# Shaping an antibody Fv against acylphosphatase

The surface of acylphosphatase covered here consists of two loops, the strand residues adjoining them and one side of a helix. All structures and binding effects below come from computer modelling, and none has been measured.

Target sequence: MGRTVRIIVRGRVQGVGYRAWTEREALARGLQGWVRNRLDGSVEALISGDERQVEDMLRACRHGPRLAAVDDVTVQESAEPAGDAFRTAPTI

Starting Fv: VH: QVQLVQSGAEVKKPGASVKVSCKGSGYNAFKYILHWVRQAPGQRLEWIGEIAVRQGEPYYNQKFKGRVTLTVDISASTAYMELSSLRSEDTAVYYCARDSGRKSGGGAYDVWGQGTLVTVSS VL: DVVMTQSPLSLPVTPGEPASISCRSSQSVAKYSDNNFLNWYLQKPGQSPQLLIYGASNRYSGVPDRFSGSGSGTDFTLKISRVEAEDVGVYYCMQMSVTGDTFGQGTKVEIK

Here is the predicted structure of the unmutated complex.
């Protein structure tokens, strides 16, 4: 595993298919982790895998699906275990 | 005031390509998403795709993916739609349209170009 | 894909009378906060379309208050309280979704 990041995506990012899009794009890149809504209106994700694929995924997250309007993506390096799959996690 | 001015009418043969330009004038034409839509004679409007102008990121209607390319030249305040492998069914008026912005309650096409007639005839 | 169905397709009206146009979607129209991604456009003869209503019920700047939009989910309505001669043209509803934007067939409003 090359890199793991935890991100917070802010903007019009809930109710626009962002989580489903994130899961699809992460799986297409062979990445592991999870994505969830937060009660403050943001989307949070843990994204782990090959460093170049993580970088490409981060670039994609700044745009999101077509109905999203991303204002900000905060990225933090993480040591959290990501598991073997990418899944949608419960809202918190 | 914002205006979108498109290139002139085109006549093409089947199998050719066409590139339609859409020039923004007035304030801030390229801080939004720009859509491309067409209207064949007597038919409904059909969405071709959009481009996020600042990022240069296109998003295509699957029907046209593989034949259409959307680009933007920010320094020239001009967007382009290129459609390849033209067929007679591609005869239509092609419009560019600005998205009003999606932050405050959803997008809508608030400014439209005048339209560009593309005629594909054998 | 989301299919938008308008009715009627042709609507002859007498000036000063109300008009009502229905737009039905094959799936619930995508929504953000309180706004469905559902718009209404008017294409006057020989002109480009122009925005009338966005978010199902919000009049765009400069649109006369005789135009109103309503509805949610799959059923939407555009009403013109008193039709004027300048209102002739083809009215289109449009939805925006993650798979793309789709328009209704259009409703031709004309003075009889």
């Amino acid at each position: 595993m090359g890199r793991t990041v935890r991100i917070i995506v802010r903007g019009r990012v809930q109710g626009v298919g962002y989580r489903a899009w994130t899961e699809r794009e992460a799986l297409a890149r062979g990445l592991q982790g999870w994505v969830r809504n937060r009660l403050d209106g943001s989307v949070e994700a843990l994204i782990s895998g090959d460093e170049r694929q993580v970088e490409d995924m981060l670039r994609a997250c700044r745009h999101g699906p077509r109905l999203a309007a991303v204002d900000d993506v905060t990225v933090q390096e993480s040591a959290e275990p990501a598991g073997d799959a990418f899944r949608t996690a419960p809202t918190i | 005031q914002v205006q979108l001015v498109q290139s002139g009418a085109e006549v093409k043969k089947p199998g050719a390509s066409v590139k339609v330009s859409c020039k923004g004038s007035g304030y801030n034409a390229f801080k939004y998403i720009l859509h491309w839509v067409r209207q064949a004679p007597g038919q409904r409007l059909e969405w071709i795709g959009e481009i996020a102008v600042r990022q240069g990121e296109p998003y295509y209607n699957q029907k046209f993916k593989g034949r259409v390319t959307l680009t933007v030249d920010i320094s020239a305040s001009t967007a382009y739609m290129e459609l390849s492998s033209l067929r007679s069914e591609d005869t239509a008026v092609y419009y560019c349209a600005r998205d009003s912005g999606r932050k405050s309650g959803g997008g809508a096409y608030d400014v439209w170009g005048q339209g560009t007639l593309v005629t594909v005839s054998s | 894909d989301v299919v938008m169905t308008q009715s009627p397709l042709s609507l002859p009206v007498t000036p000063g009378e109300p008009a009502s146009i229905s737009c039905r979607s094959s799936q619930s129209v995508a929504k953000y906060s309180d706004n469905n991604f559902l718009n209404w456009y008017l294409q006057k003869p020989g002109q480009s379309p122009q925005l009338l209503i966005y978010g199902a019920s919000n009049r765009y700047s400069g649109v006369p208050d005789r135009f109103s939009g309503s509805g949610s989910g799959t059923d939407f309505t555009l009403k013109i309280s008193r039709v004027e001669a300048e209102d002739v043209g083809v009215y289109y509803c449009m939805q925006m979704s993650v798979t793309g934007d789709t328009f209704g067939q259009g409703t031709k409003v004309e003075i009889k």

Antibody residues are marked VH or VL and numbered sequentially along each chain. Each design is made from the best design so far and compared with it, and its substitutions carry forward only if it comes out ahead.

## The VH and VL binding loops

What happens when VH E50Q and VL D101Y remove acids from CDR-H2 and CDR-L3? The design comes out behind in the prediction. Neither it nor the starting Fv can be placed reliably on the target, so contacts cannot explain why.

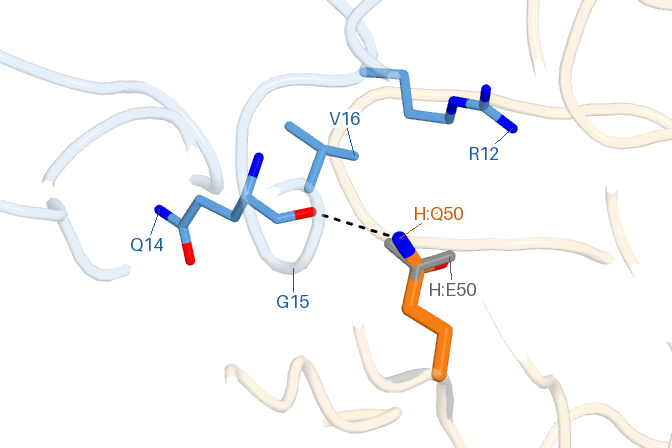
VH E50Q, with the old binder laid onto the new pose, shows the old side chain in gray, the new in orange and target Arg12, Gln14, Gly15 and Val16 in blue. Only one of the repeated predictions is pictured each time, with dashes for its possible hydrogen bonds; some don't hold up in repeat predictions, and the text doesn't count them.

How does the combination of VH E50D and R102L with VL Y32P and M96D fare? It is expected to reduce affinity. It shortens one acid, adds another, removes a positive charge and trades a ring for proline, with the binding position still uncertain.

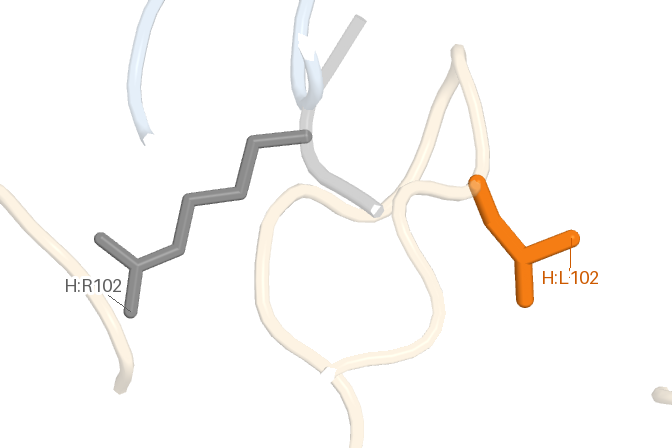
VH R102L is shown with the old binder on the new pose and no target residue close enough to draw.

What do the aromatic substitutions VH Y59W and R102Y do? Predicted affinity stays about level. A larger ring in CDR-H2 and a new one in CDR-H3 yield no dependable pose, and the starting Fv is retained.

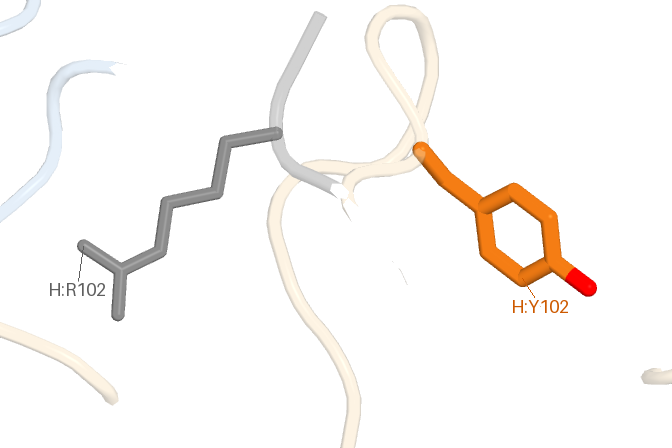
VH R102Y appears in an overlay with no target residue within drawing range.

What if VH E50R, R102D and G105K rearrange the charges? The design falls behind in the prediction. Two charge reversals and an added lysine arrive together, and their effects cannot be separated.

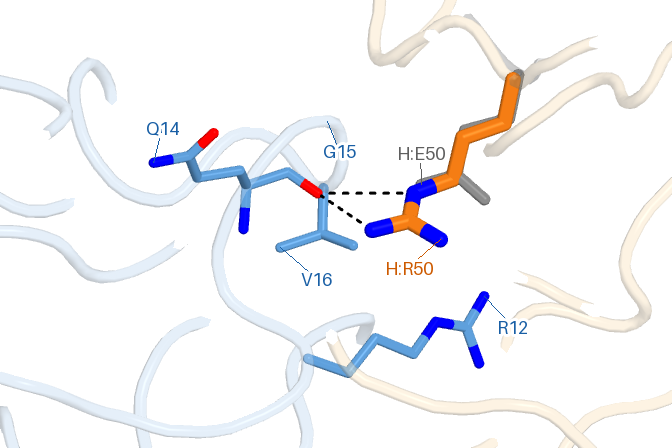
VH E50R is overlaid beside target Arg12, Gln14, Gly15 and Val16.

How do VL A30M and G100Y affect binding? They are expected to reduce affinity. Both add bulk where a residue was small, but without a trustworthy pose, crowding is only a guess.

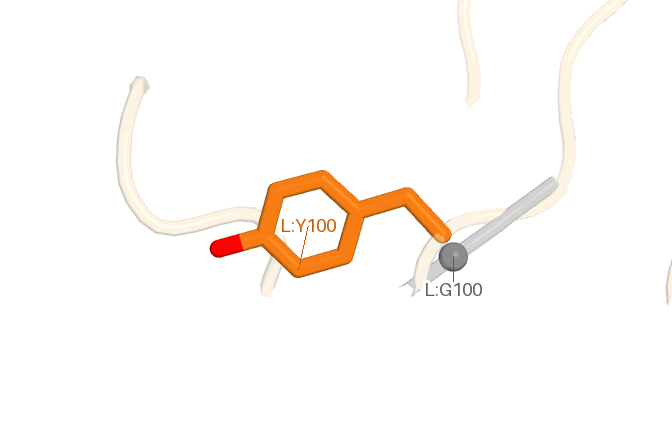
VL G100Y is shown in an overlay, with no target residue near enough to appear.

What follows from VH Q55T and G106E with VL S97D and D101K? This design comes out behind in the prediction. The charges of CDR-H3 and CDR-L3 change, and the docking remains unresolved.

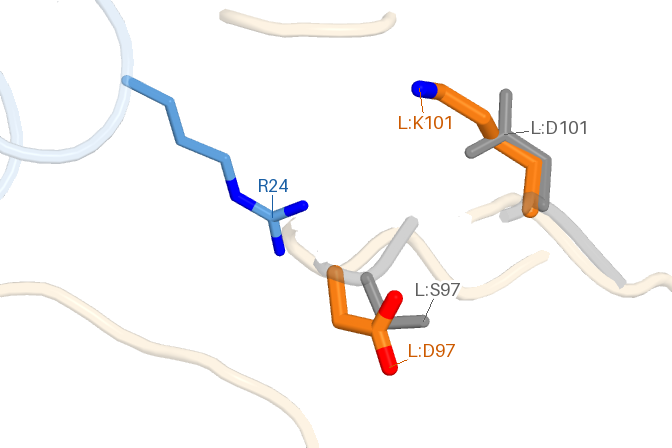
VL S97D and D101K are overlaid near target Arg24.

What about redistributing aromatic rings through VH Y59Q with VL F37L and S97F? Affinity is expected to fall. CDR-H2 and CDR-L1 each lose a ring while CDR-L3 gains one, with no reliable contacts to interpret.

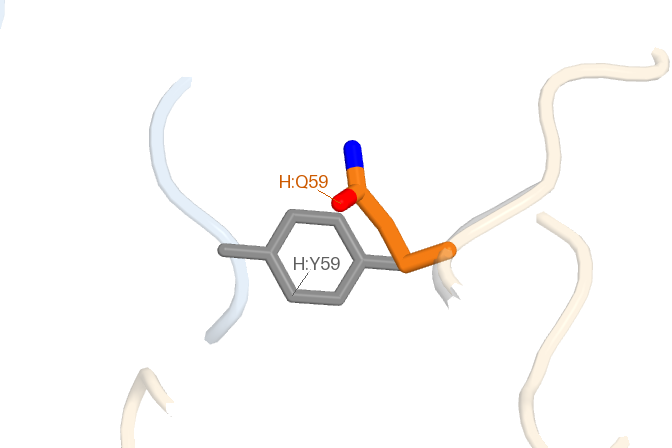
VH Y59Q appears in an overlay with no target residue close enough to show.

Where do VH E50M and G106P with VL D101S leave the design? It lands behind in the prediction, again without a settled pose. Every design replacing VH Glu50 or VL Asp101 has trailed, which suggests that these acids matter, although neither is changed alone.

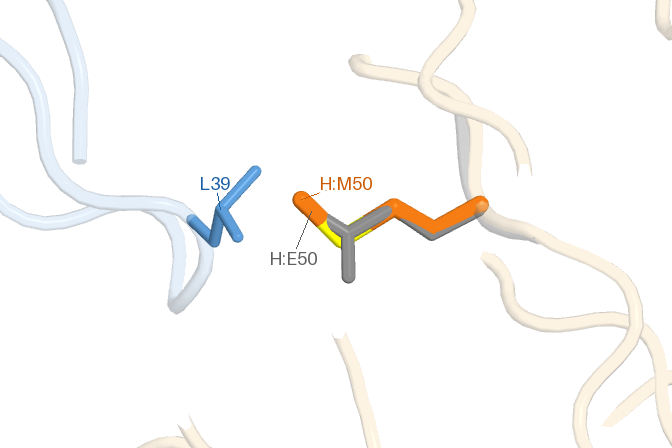
VH E50M is overlaid beside target Leu39.

## CDR-H3 and its neighbouring loops

How does the Fv respond to VH Y59R and G107A with VL S97L? The substitutions are expected to reduce affinity. They swap a ring for a positive charge and enlarge two small residues, but the placement is too uncertain to supply a reason. The starting Fv remains the best design so far.

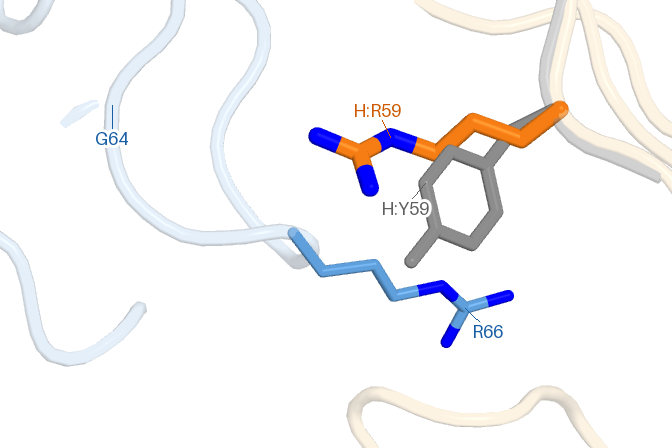
VH Y59R is overlaid near target Gly64 and Arg66.

What happens when VH G101K and G106Y give side chains to two CDR-H3 glycines? The design comes out ahead in the prediction, and both substitutions carry forward. The Fv now has a credible pose, in which VH Lys101 hydrogen-bonds to the backbone of target Arg66 and VH Tyr106 grazes target Arg12.

Lysine is long enough to reach a backbone carbonyl and donate a hydrogen bond. That may outweigh the cost of lying near the positive charge of target Arg12. Replacing glycines may also stiffen the loop, so neither substitution can claim the gain alone.

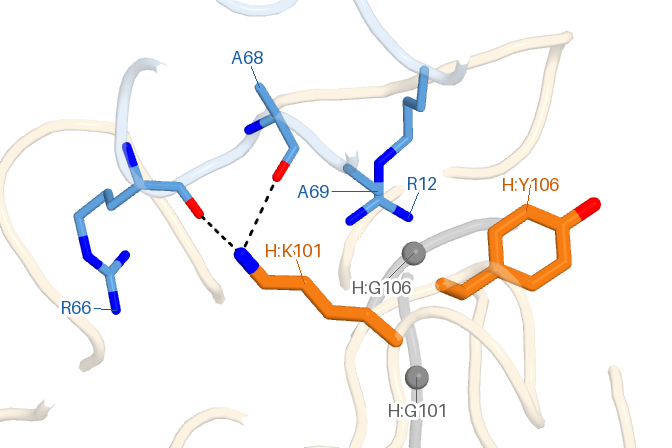
VH G101K and G106Y are shown with target Arg12, Arg66, Ala68 and Ala69.

What comes of the hydrophobic set VH K101W, VL M96L and VL S97I? It is expected to reduce affinity sharply. Beforehand, VH Lys101 bonds to the backbone of target Arg66, the backbone of VL Ser97 bonds to that same arginine, and VL Met96 lightly contacts target Arg66 and Leu67.

Afterwards, no reliable pose remains. Tryptophan lacks lysine's flexible, charged tip, and branched isoleucine could disturb the CDR-L3 backbone. Either might loosen the hold on target Arg66.

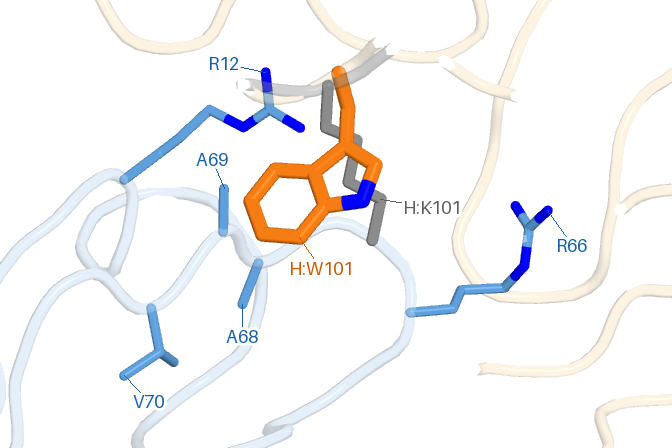
VH K101W is laid onto the earlier pose among target Arg12, Arg66, Ala68, Ala69 and Val70.

What is the effect of VH I33T and G107D with VL T99D? They are expected to enhance affinity, and all are kept. VH Gly107 only brushes target Arg12, whereas the aspartate forms a salt bridge with it. An acid plausibly suits this spot, where the arginine and VH Lys101 bring positive charges together.

VH Thr33 gives up isoleucine's faint contact with target His63, and VL position 99 has no lasting contact in either form. A backbone hydrogen bond from VH Gly105 to target Arg12 also disappears, so a design can advance while losing an interaction.

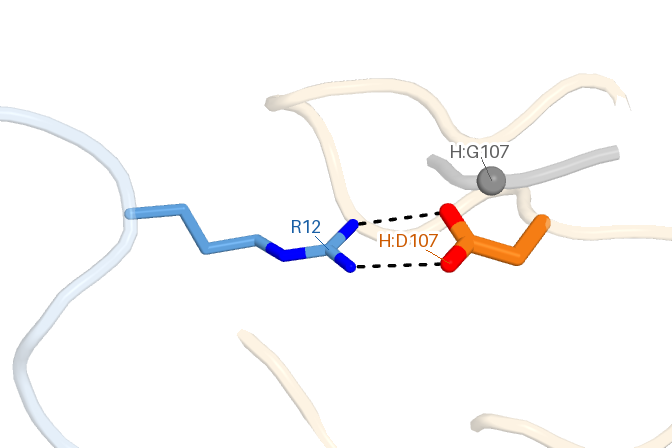
VH G107D is shown beside target Arg12.

## CDR-H2 and the wider interface

How do VH A52F and Q55E with VL V98E fare? They come out ahead in the prediction and join the best design so far. VH Phe52 rests against target His63, where alanine makes no steady contact. VH Glu55 keeps glutamine's contact with that histidine and also reaches target Arg62.

VL Glu98 exchanges valine's contact with target Leu67 for one with target Pro65, and hydrogen-bonds to the backbone of target Arg66. A ring against histidine and acids near an arginine-rich surface both make chemical sense, though their shares of the gain are unknown.

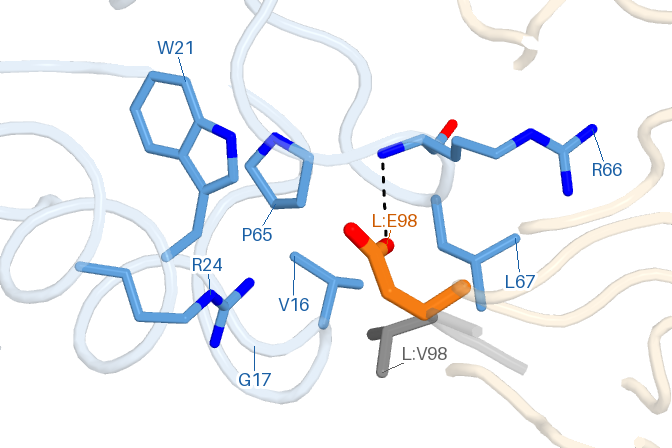
VL V98E is shown with target Val16, Gly17, Trp21, Arg24, Pro65, Arg66 and Leu67.

What results from VH D99M and K103A with VL Y60A and G100S? The set is expected to enhance affinity and carries forward. VL Ser100 makes a backbone hydrogen bond to target Arg66, which glycine only skims. VH position 99 and VL position 60 have no stable target contact before or after.

There are losses too. VH Ala103 gives up lysine's packing and salt bridge with target Asp71 and merely grazes target Arg12, while VL Glu98 loses its contacts with target Pro65 and Arg66. The contacts alone do not explain the net gain.

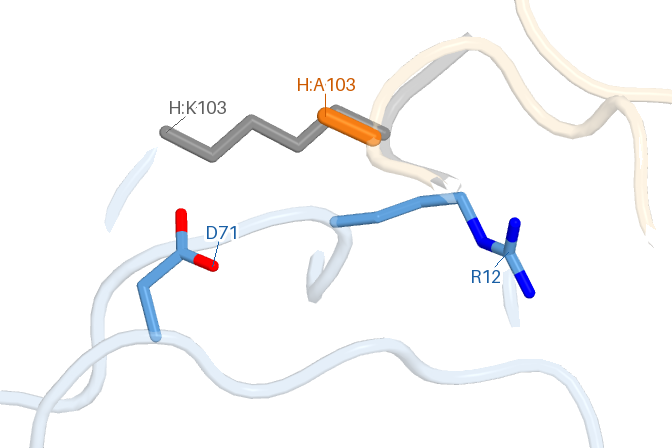
VH K103A is shown with target Arg12 and Asp71.

What do VH R54L and VL F37Y do together? They put the design behind in the prediction. VL Tyr37 preserves phenylalanine's packing against target Arg12 and Leu67 and adds a hydrogen bond to that arginine. VH Leu54, however, loses a light contact with target Arg62.

Nearby, VH Glu55 and Glu57 stop packing against target His63, and VH Glu57 loses its salt bridge with target Arg59. These losses along the helix may outweigh the new bond, which is a reason to inspect a substitution's neighbours as well.

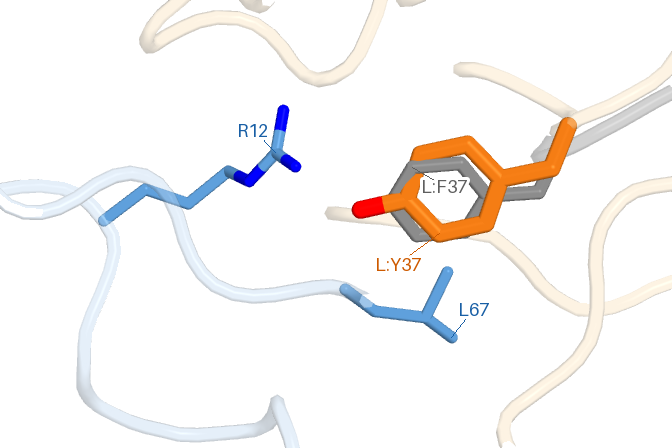
VL F37Y is shown with target Arg12 and Leu67.

Where do VH F52Y, V53P and Y106G take the design? It comes out ahead in the prediction and becomes the best design so far. VH Tyr52 lies against target His63 as phenylalanine does, and VH position 53 still has no steady contact. Restoring VH Gly106 removes only a glancing contact with target Arg12, so tyrosine appears dispensable there.

Elsewhere, VL Met96 now settles against target Arg66 and Leu67. Proline may restrain CDR-H2 while glycine relaxes CDR-H3, letting the Fv sit more snugly, but this is an inference.

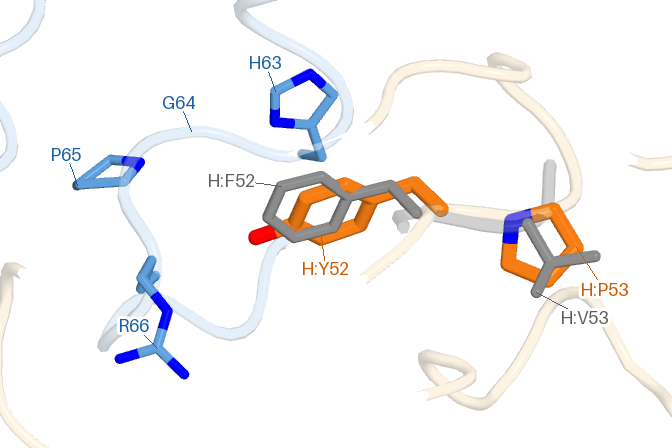
VH F52Y and V53P are shown with target His63, Gly64, Pro65 and Arg66.

## CDR-L1 and the other loops

What happens with VH Y52G, VL Y32G and VL S100R? The design falls far behind in the prediction and can no longer be placed with confidence. The glycines remove the VH ring against target His63 and the VL ring against target Arg12 and Val16. VL Arg100 puts a positive charge where serine's backbone bonds to target Arg66. Lost packing and charge repulsion could both contribute.

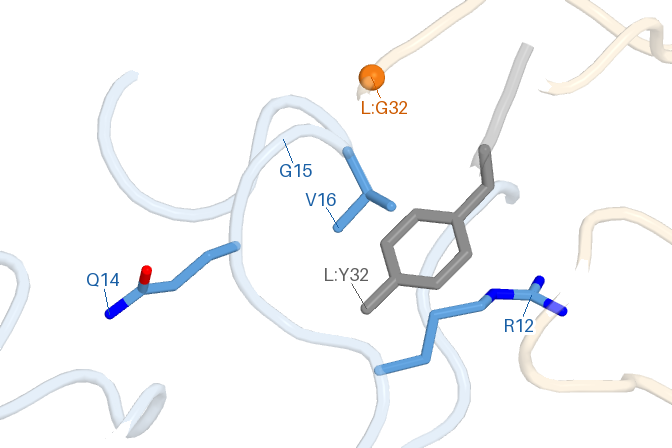
VL Y32G is laid onto the earlier pose beside target Arg12, Gln14, Gly15 and Val16.

How do VH Y59R and A103G with VL Y32E compare? They are expected to reduce affinity greatly, and the pose shifts. VL Glu32 forms a salt bridge with target Arg19 in place of tyrosine's packing against target Arg12 and Val16. VH Arg59 still lies against target Arg66 and adds a bond to the backbone of target Gly64, while VH Gly103 loses a faint contact with target Arg12.

In the shifted pose, VH Arg102 meets target Arg12 and pairs with target Asp71, and VH Lys101 no longer sits near target Arg12. On the helix, VH Glu55 loses its packing with target Arg59, and VH Glu57 its hydrogen bond to target His63. The new salt bridges apparently cannot make up for the disturbed fit.

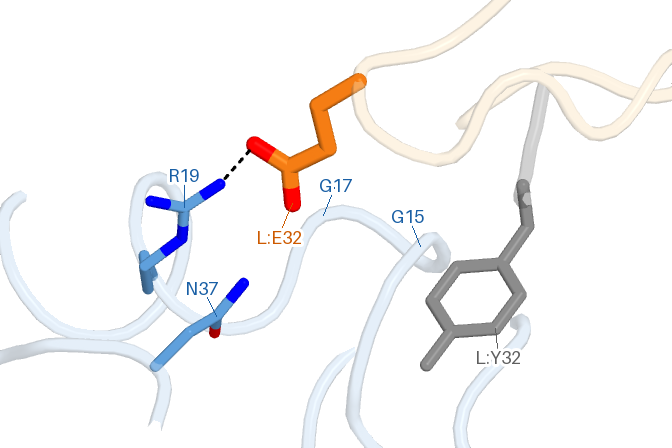
VL Y32E is shown with the old binder on the new pose, near target Gly15, Gly17, Arg19 and Asn37.

## The whole interface

The best design overall is the one completed by VH F52Y, V53P and Y106G, and it comes out far ahead of the start in the prediction, with a confidently modelled interface.

Its sequence: VH: QVQLVQSGAEVKKPGASVKVSCKGSGYNAFKYTLHWVRQAPGQRLEWIGEIYPREGEPYYNQKFKGRVTLTVDISASTAYMELSSLRSEDTAVYYCARMSKRASGGDAYDVWGQGTLVTVSS VL: DVVMTQSPLSLPVTPGEPASISCRSSQSVAKYSDNNFLNWYLQKPGQSPQLLIYGASNRASGVPDRFSGSGSGTDFTLKISRVEAEDVGVYYCMQMSEDSDTFGQGTKVEIK

Relative to the start, it carries VH I33T, A52Y, V53P, Q55E, D99M, G101K, K103A and G107D, with VL Y60A, V98E, T99D and G100S.

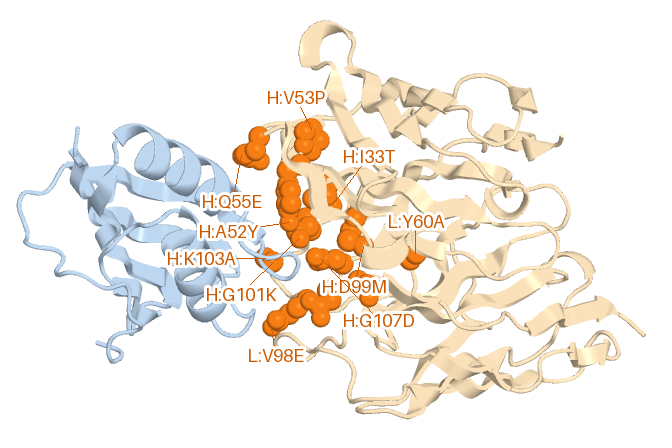
The final complex shows the target in pale blue, the binder in pale orange and the side chains that differ from the start as orange spheres.

The predictions favor surrounding this target's arginines with both acids and packing surfaces. Target Arg66 takes salt bridges from VH Glu50 and VL Asp101, packing from VH Trp47, VH Tyr59 and VL Met96, and backbone hydrogen bonds from VL Ser97 and Ser100. Target Arg12 pairs with VH Asp107 and meets the rings of VL Tyr32 and Phe37, which also cover target Val16 and Leu67, respectively.

They also favor a long hydrogen-bond donor, VH Lys101, reaching the backbone of target Arg66 and Ala68. Along the helix, they favor an aromatic ring at VH position 52 against target His63, with VH Glu55 and Glu57 engaging the stretch from target Arg59 to His63.

Because the substitutions come in groups, the cautions are inferences. The predictions argue against replacing the acids around target Arg66, stripping the rings from VL position 32 or VH positions 52 and 59, putting bulky hydrophobic residues at VH position 101 or VL position 97, and gaining a polar contact at the expense of the hold on the helix.